Biochemist: The target is interleukin-18, with this sequence: GYFGKLESKLSVIRNLNDQVLFIDQGNRPLFEDMTDSDSRDNAPRTIFIISMYKDSQPRGMAVTISVKSEKISTLSSENKIISFKEMNPPDNIKDTKSDIIFFQRSVPGHDNKMQFESSSYEGYFLASEKERDLFKLILKKEDELGDRSIMFTVQNED

The starting minibinder is: DEERRFFFFWRARRIFSESFLDWLEENPDLIDELAGKPVEDADLSELIDLYAIYRAARRAARRRR

Folding the sequences together gives this model.
């Protein structure tokens, strides 16, 4: 391929309300209040593999985001819908514009807060959204500066 | 074989920490028992399961006096 995988990190991802991202039994990405103990007890569903690729972009580091449910699945923004597809992080990518590629960068002025922009849909970001009693990971077009729903903390494991 | 084991650990270092990989090498019987195969034949999905076990074991060891 044209761009090889640099390295990966195992991470716990939280929204700004300190809710932990995980994949449920139906392979849905959800956020939930968890203590550190709860997060550990829910592994590997709370452990995300963030893989970095050699070609950084002005919009951030090109990454894929994967998790183990029954098998390894990788986050996709296909058709502006967030879902997991059963596949390993690729060893090589041909183009950083892809349904599985996001640009990770820090929020200006907040070094410890990250945002993830879809490489396929410029201006669309991963976000947490409350729908009834669930907090879901969705793809959202940024509509105002300082939108906290598209901001996350990424805690690297080990 | 030795060659396959070498390339397995070479690839695995791109994802997993040195401490986890040392743990894999130090616990071959446990890995064989849990995965049903030699460690060099484990796929990424199986390694993530083993990583979760490693985290639990590491924390338990840290808590002992």
């Amino acid at each position: 391929g044209y761009f090889g995988k640099l390295e990966s990190k195992l991470s716990v991802i939280r929204n700004l309300n300190d809710q932990v991202l995980f994949i449920d039994q139906g392979n849905r990405p959800l956020f939930e209040d968890m203590t550190d103990s709860d997060s550990r007890d829910n592994a590997p569903r709370t452990i995300f593999i963030i893989s970095m690729y050699k070609d950084s972009q002005p919009r951030g580091m090109a990454v894929t985001i994967s998790v183990k449910s029954e098998k390894i699945s990788t986050l996709s923004s296909e058709n502006k819908i967030i879902s997991f597809k059963e596949m390993n992080p690729p060893d090589n990518i041909k183009d950083t514009k892809s349904d599985i590629i996001f640009f990770q960068r820090s929020v200006p002025g907040h070094d410890n807060k990250m945002q993830f922009e879809s490489s396929s849909y410029e201006g669309y970001f991963l976000a947490s959204e409350k729908e009834r009693d669930l907090f879901k990971l969705i793809l959202k077009k940024e509509d105002e500066l300082g939108d906290r729903s598209i901001m996350f903390t990424v805690q690297n494991e080990d | 074989d030795e060659e396959r084991r070498f390339f397995f650990f070479w690839r695995a270092r791109r994802i997993f920490s040195e401490s986890f990989l040392d743990w894999l090498e130090e616990n071959p019987d446990l890995i064989d028992e849990l995965a049903g195969k030699p460690v060099e034949d484990a796929d990424l999905s199986e390694l993530i399961d083993l990583y979760a076990i490693y985290r639990a074991a590491r924390r338990a060891a840290r808590r002992r006096r």

How does it sit?

Structural biologist: Mainly through helix 4. Its L44, I48 and Y51 rest on a nonpolar patch formed by the target's L10, P44, I47, I49, I72 and P89. The binder's S45 and D49 engage target K68, while R55 and R58 pair with target E157 and D158. Near the end of helix 1, binder residues R14 to S17 meet the target's S8, L10 and D158. The structures are computed, and every verdict on binding is a prediction from a modelled interface, not a measurement.

Biochemist: What is the net effect of S45M on binding?

Structural biologist: A large predicted loss. In helix 4, S45 hydrogen-bonds to target K68 and lies against I72. With methionine, no reliable binding mode emerges, perhaps because the longer side chain lacks room.

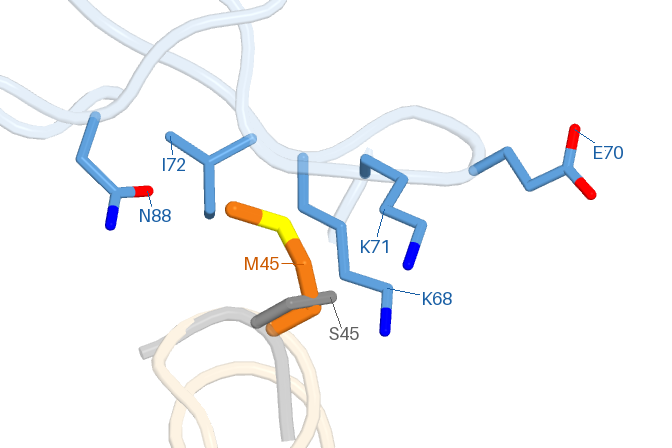
S45M overlaid on the earlier pose near target K68 and I72, with the old side chain gray, the new one orange and target residues blue. In every panel, a dashed line is a polar contact in that particular model; a bond that most other predictions lack is treated as absent in the text.

Biochemist: How does Y51N change affinity?

Structural biologist: It probably lowers it sharply. The tyrosine in helix 4 covers target L10, I47 and E157. Small, polar asparagine presumably cannot replace that broad ring, and the variant has no convincing placement.

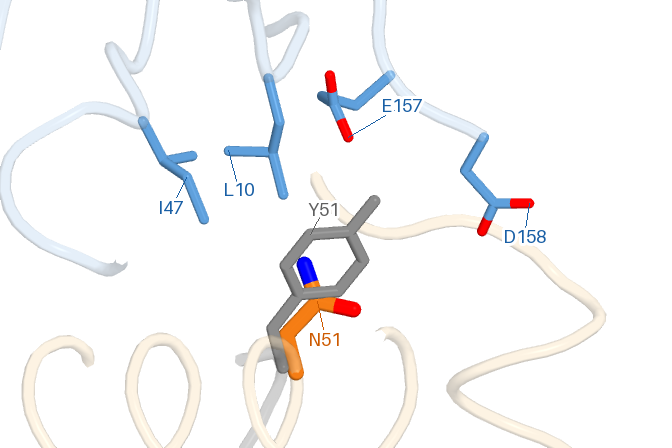
Y51N superimposed on the earlier pose, with target L10, I47 and E157.

Biochemist: Does D49Q improve binding?

Structural biologist: No, predicted binding is far worse. D49, also in helix 4, forms a salt bridge with target K68. Glutamine is polar but uncharged, and the docking becomes uncertain, suggesting that the charge matters.

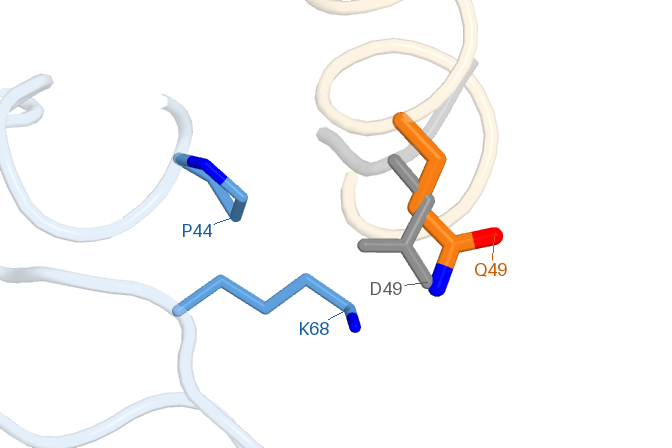
D49Q with target P44 and K68.

Biochemist: How does Y51R compare with the running best, still the starting design?

Structural biologist: It probably underperforms badly, with no dependable pose. Arginine might in principle pair with target E157, but like asparagine it seems a poor substitute for an aromatic ring over L10 and I47.

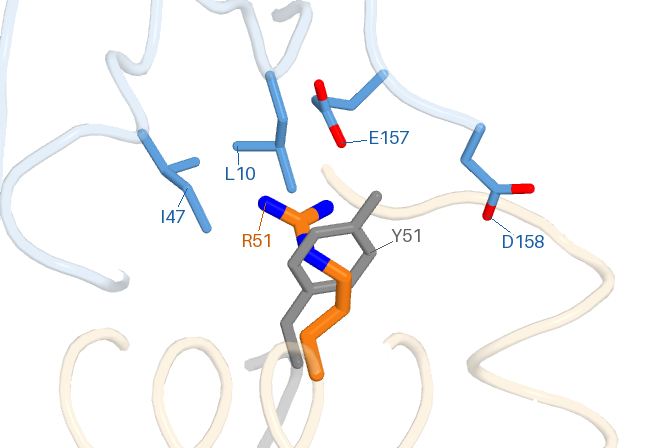
Y51R laid onto the earlier pose, beside target L10, I47 and E157.

Biochemist: What does R55K do to affinity?

Structural biologist: Predicted affinity increases. R55 in helix 4 forms a salt bridge with target E157 but also lies against target R40. Lysine keeps the bridge and drops the R40 contact, plausibly easing repulsion between positive charges. This becomes the running best.

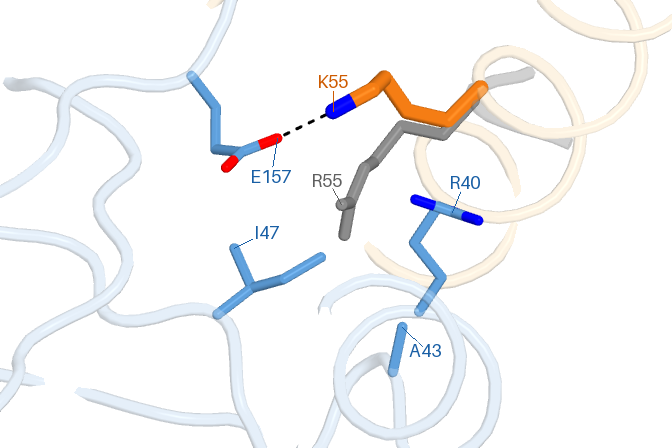
R55K among target R40, A43, I47 and E157.

Biochemist: How does the S17R variant bind, relative to that?

Structural biologist: Much more weakly, by prediction. S17 sits in the loop after helix 1, touching target D158. Arginine would complement that charge, yet no trustworthy complex results; its size may be awkward here.

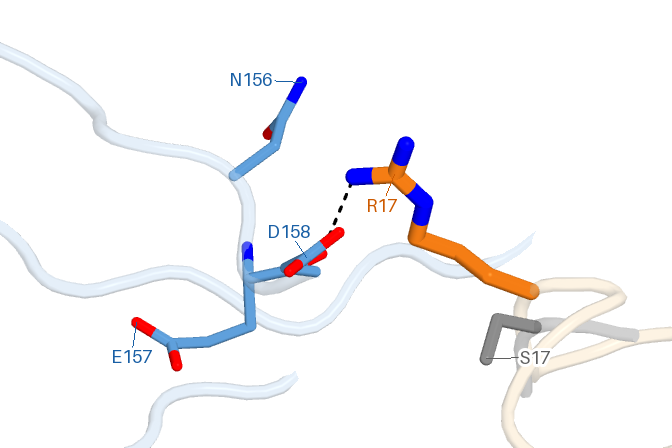
S17R near target N156, E157 and D158.

Biochemist: What is the net effect of I53V?

Structural biologist: A predicted loss. Neither residue at this helix 4 position keeps steady contact with the target, but the backbone hydrogen bond between binder S45 and target K68 disappears. Removing a methyl group may subtly alter how the helix sits.

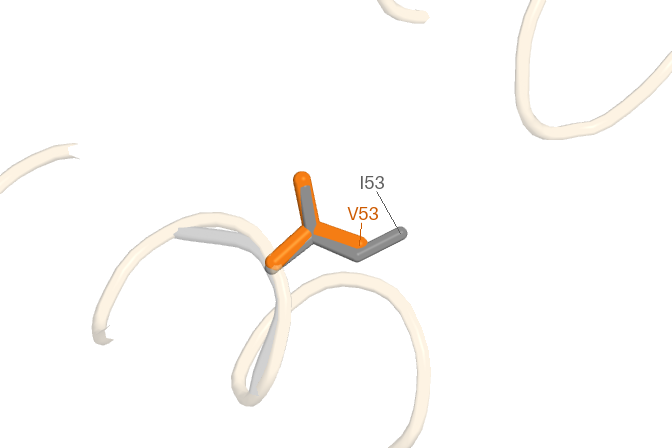
I53V, with no target residue close enough to be drawn.

Biochemist: How does I48V change affinity?

Structural biologist: It probably lowers it greatly. From helix 4, I48 reaches target L10, P44, I49 and K68, in the middle of the patch. Valine gives no well-defined pose, so even one carbon less may underfill this spot.

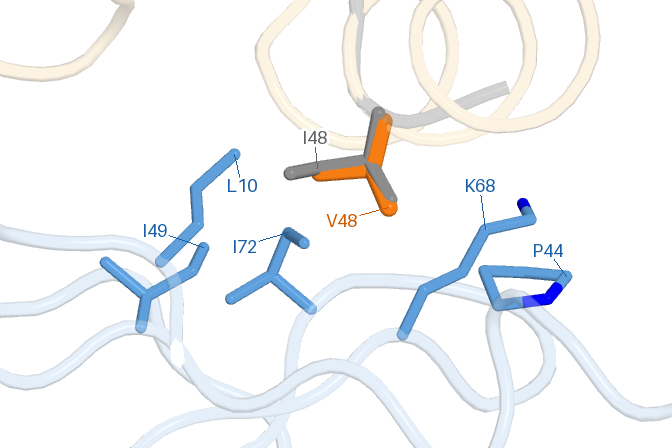
I48V surrounded by target L10, P44, I49, K68 and I72.

Biochemist: Does S45E improve binding?

Structural biologist: No, the prediction is far worse. Glutamate looks like a partner for target K68, but serine's contacts with K68 and I72 give way to an unresolved binding mode. As with methionine, I suspect crowding.

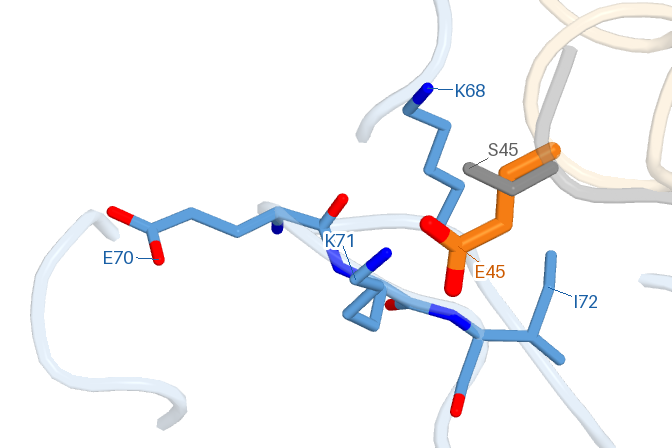
S45E overlaid on the earlier pose, with target K68, E70, K71 and I72.

Biochemist: How does I15A compare with the running best?

Structural biologist: It probably falls far short. I15 in helix 1 rests against target S8, beside the backbone hydrogen bond from binder R14 to that strand residue. With alanine the placement is unreliable, perhaps because the larger side chain steadies this part of the interface.

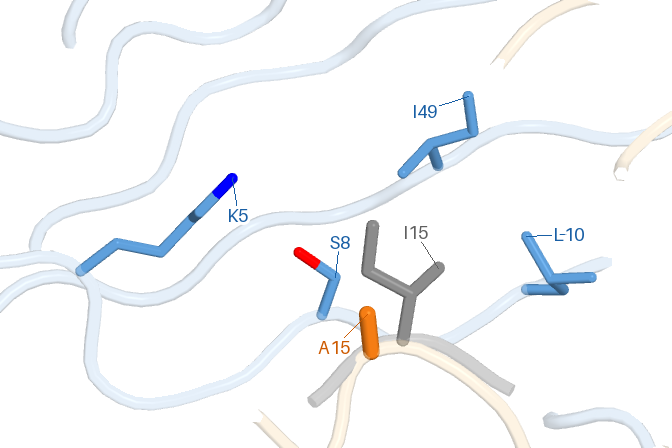
I15A with target K5, S8, L10 and I49.

Biochemist: What do S45L and D49Y together do to affinity?

Structural biologist: Predicted affinity drops steeply, and no credible pose remains. The pair removes both serine's hydroxyl and aspartate's charge beside target K68, adding bulk at each position. Either mutation could be responsible; this trial cannot separate them.

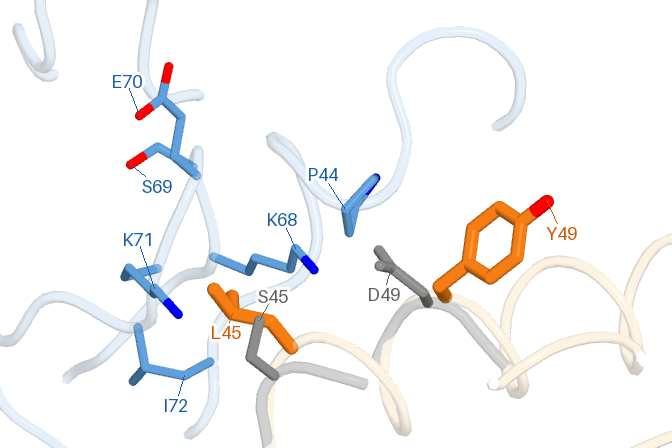
S45L and D49Y laid onto the earlier pose, near target P44, K68 and I72.

Biochemist: How does the A52W variant bind?

Structural biologist: Far more weakly than the running best, in the model. A52 in helix 4 only grazes target A43. Tryptophan leaves the docking uncertain and is probably too large for the gap.

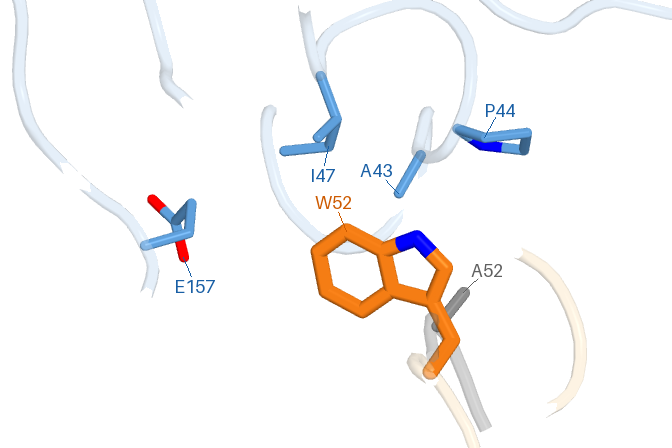
A52W beside target A43, P44, I47 and E157.

Biochemist: And the net effect of A52V?

Structural biologist: A predicted gain. Valine turns alanine's glancing touch into packing against target A43 and P44, apparently filling space that tryptophan would overfill. The running best now carries R55K and A52V.

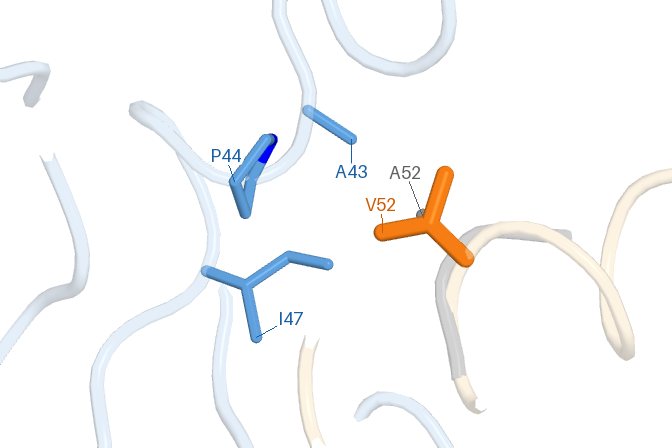
A52V with target A43, P44 and I47.

Biochemist: How does S17R change affinity on this background?

Structural biologist: It probably lowers it, though less severely than before. Arginine replaces serine's hydrogen bond to target D158 with a salt bridge, and binder R14 and S45 gain hydrogen bonds to the backbone of target L6 and E70, respectively. However, binder K55 loses both its salt bridge to target E157 and its hydrogen bond to that residue's backbone. Those losses may outweigh the gains.

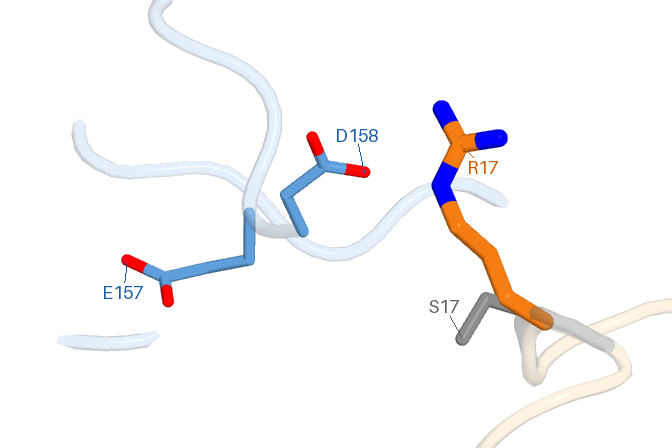
S17R next to target E157 and D158.

Biochemist: Does S45A improve binding?

Structural biologist: No, it is predicted to be roughly neutral, so the running best stays. Alanine gives up the hydrogen bonds to target K68 but nestles against K68 and I72. Alongside the larger substitutions, this suggests that small size matters more here than the hydroxyl.

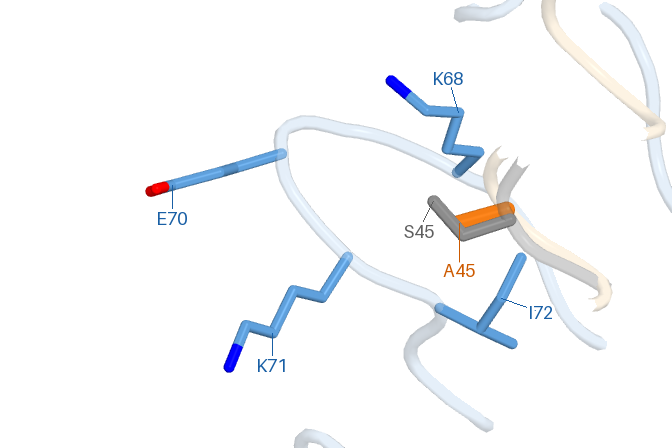
S45A with target K68, E70, K71 and I72.

Biochemist: How does A42L combined with S45A compare with the running best?

Structural biologist: It probably outperforms it, and both mutations are kept. A45 again packs against target K68 and I72. Since S45A alone is neutral, A42L appears to make the difference, at least in this pairing. Binder position 42 lies in a loop and has no steady target contact as either alanine or leucine, so the contacts don't explain the gain.

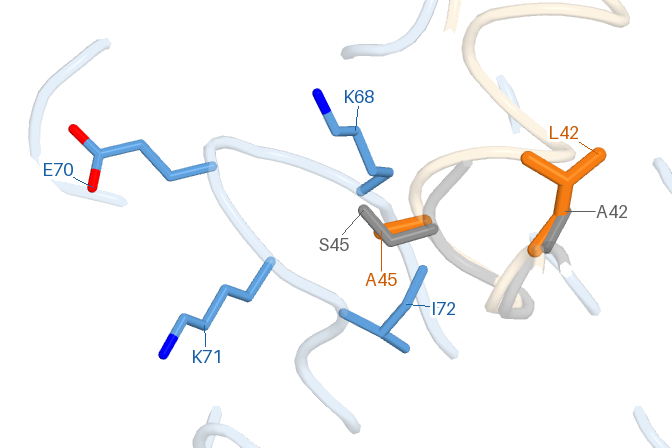
S45A and A42L, with target K68, E70, K71 and I72.

Biochemist: Which design is best overall?

Structural biologist: The one carrying A42L, S45A, A52V and R55K. It has a confidently modelled interface and is predicted to bind far better than the start: DEERRFFFFWRARRIFSESFLDWLEENPDLIDELAGKPVEDLDLAELIDLYVIYKAARRAARRRR

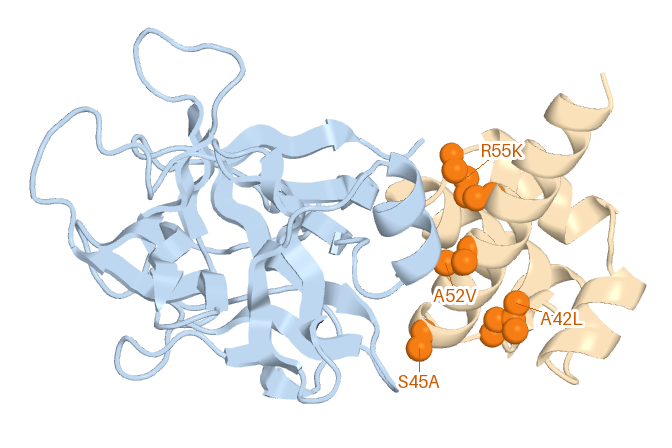
The whole final complex, with the target pale blue, the binder pale orange and side chains that differ from the start as orange spheres.

Biochemist: So what does this target want from a binder?

Structural biologist: The predictions favor a closely fitted nonpolar face on helix 4: isoleucine at 48, tyrosine at 51 over target L10 and I47, and valine at 52 against target A43 and P44. Binder L44, never varied, extends that face over target I49, I72 and P89. Beside target K68, they favor a small residue at 45, serine or alanine, and a negative charge at 49. Lysine suits 55, where it ends up hydrogen-bonded to the backbone of target E157.

At the other contact region, the models support keeping binder I15 against target S8 and S17 by target D158. Away from direct contact, they prefer isoleucine at 53 and, alongside A45, leucine at 42.

They disfavor long side chains at 45, tryptophan at 52, trimming I15 or I48, and trading Y51 for asparagine or arginine. Nor is an opposite charge nearby enough to justify a mutation: glutamate at 45 and arginine at 17 both look complementary, yet both weaken predicted binding.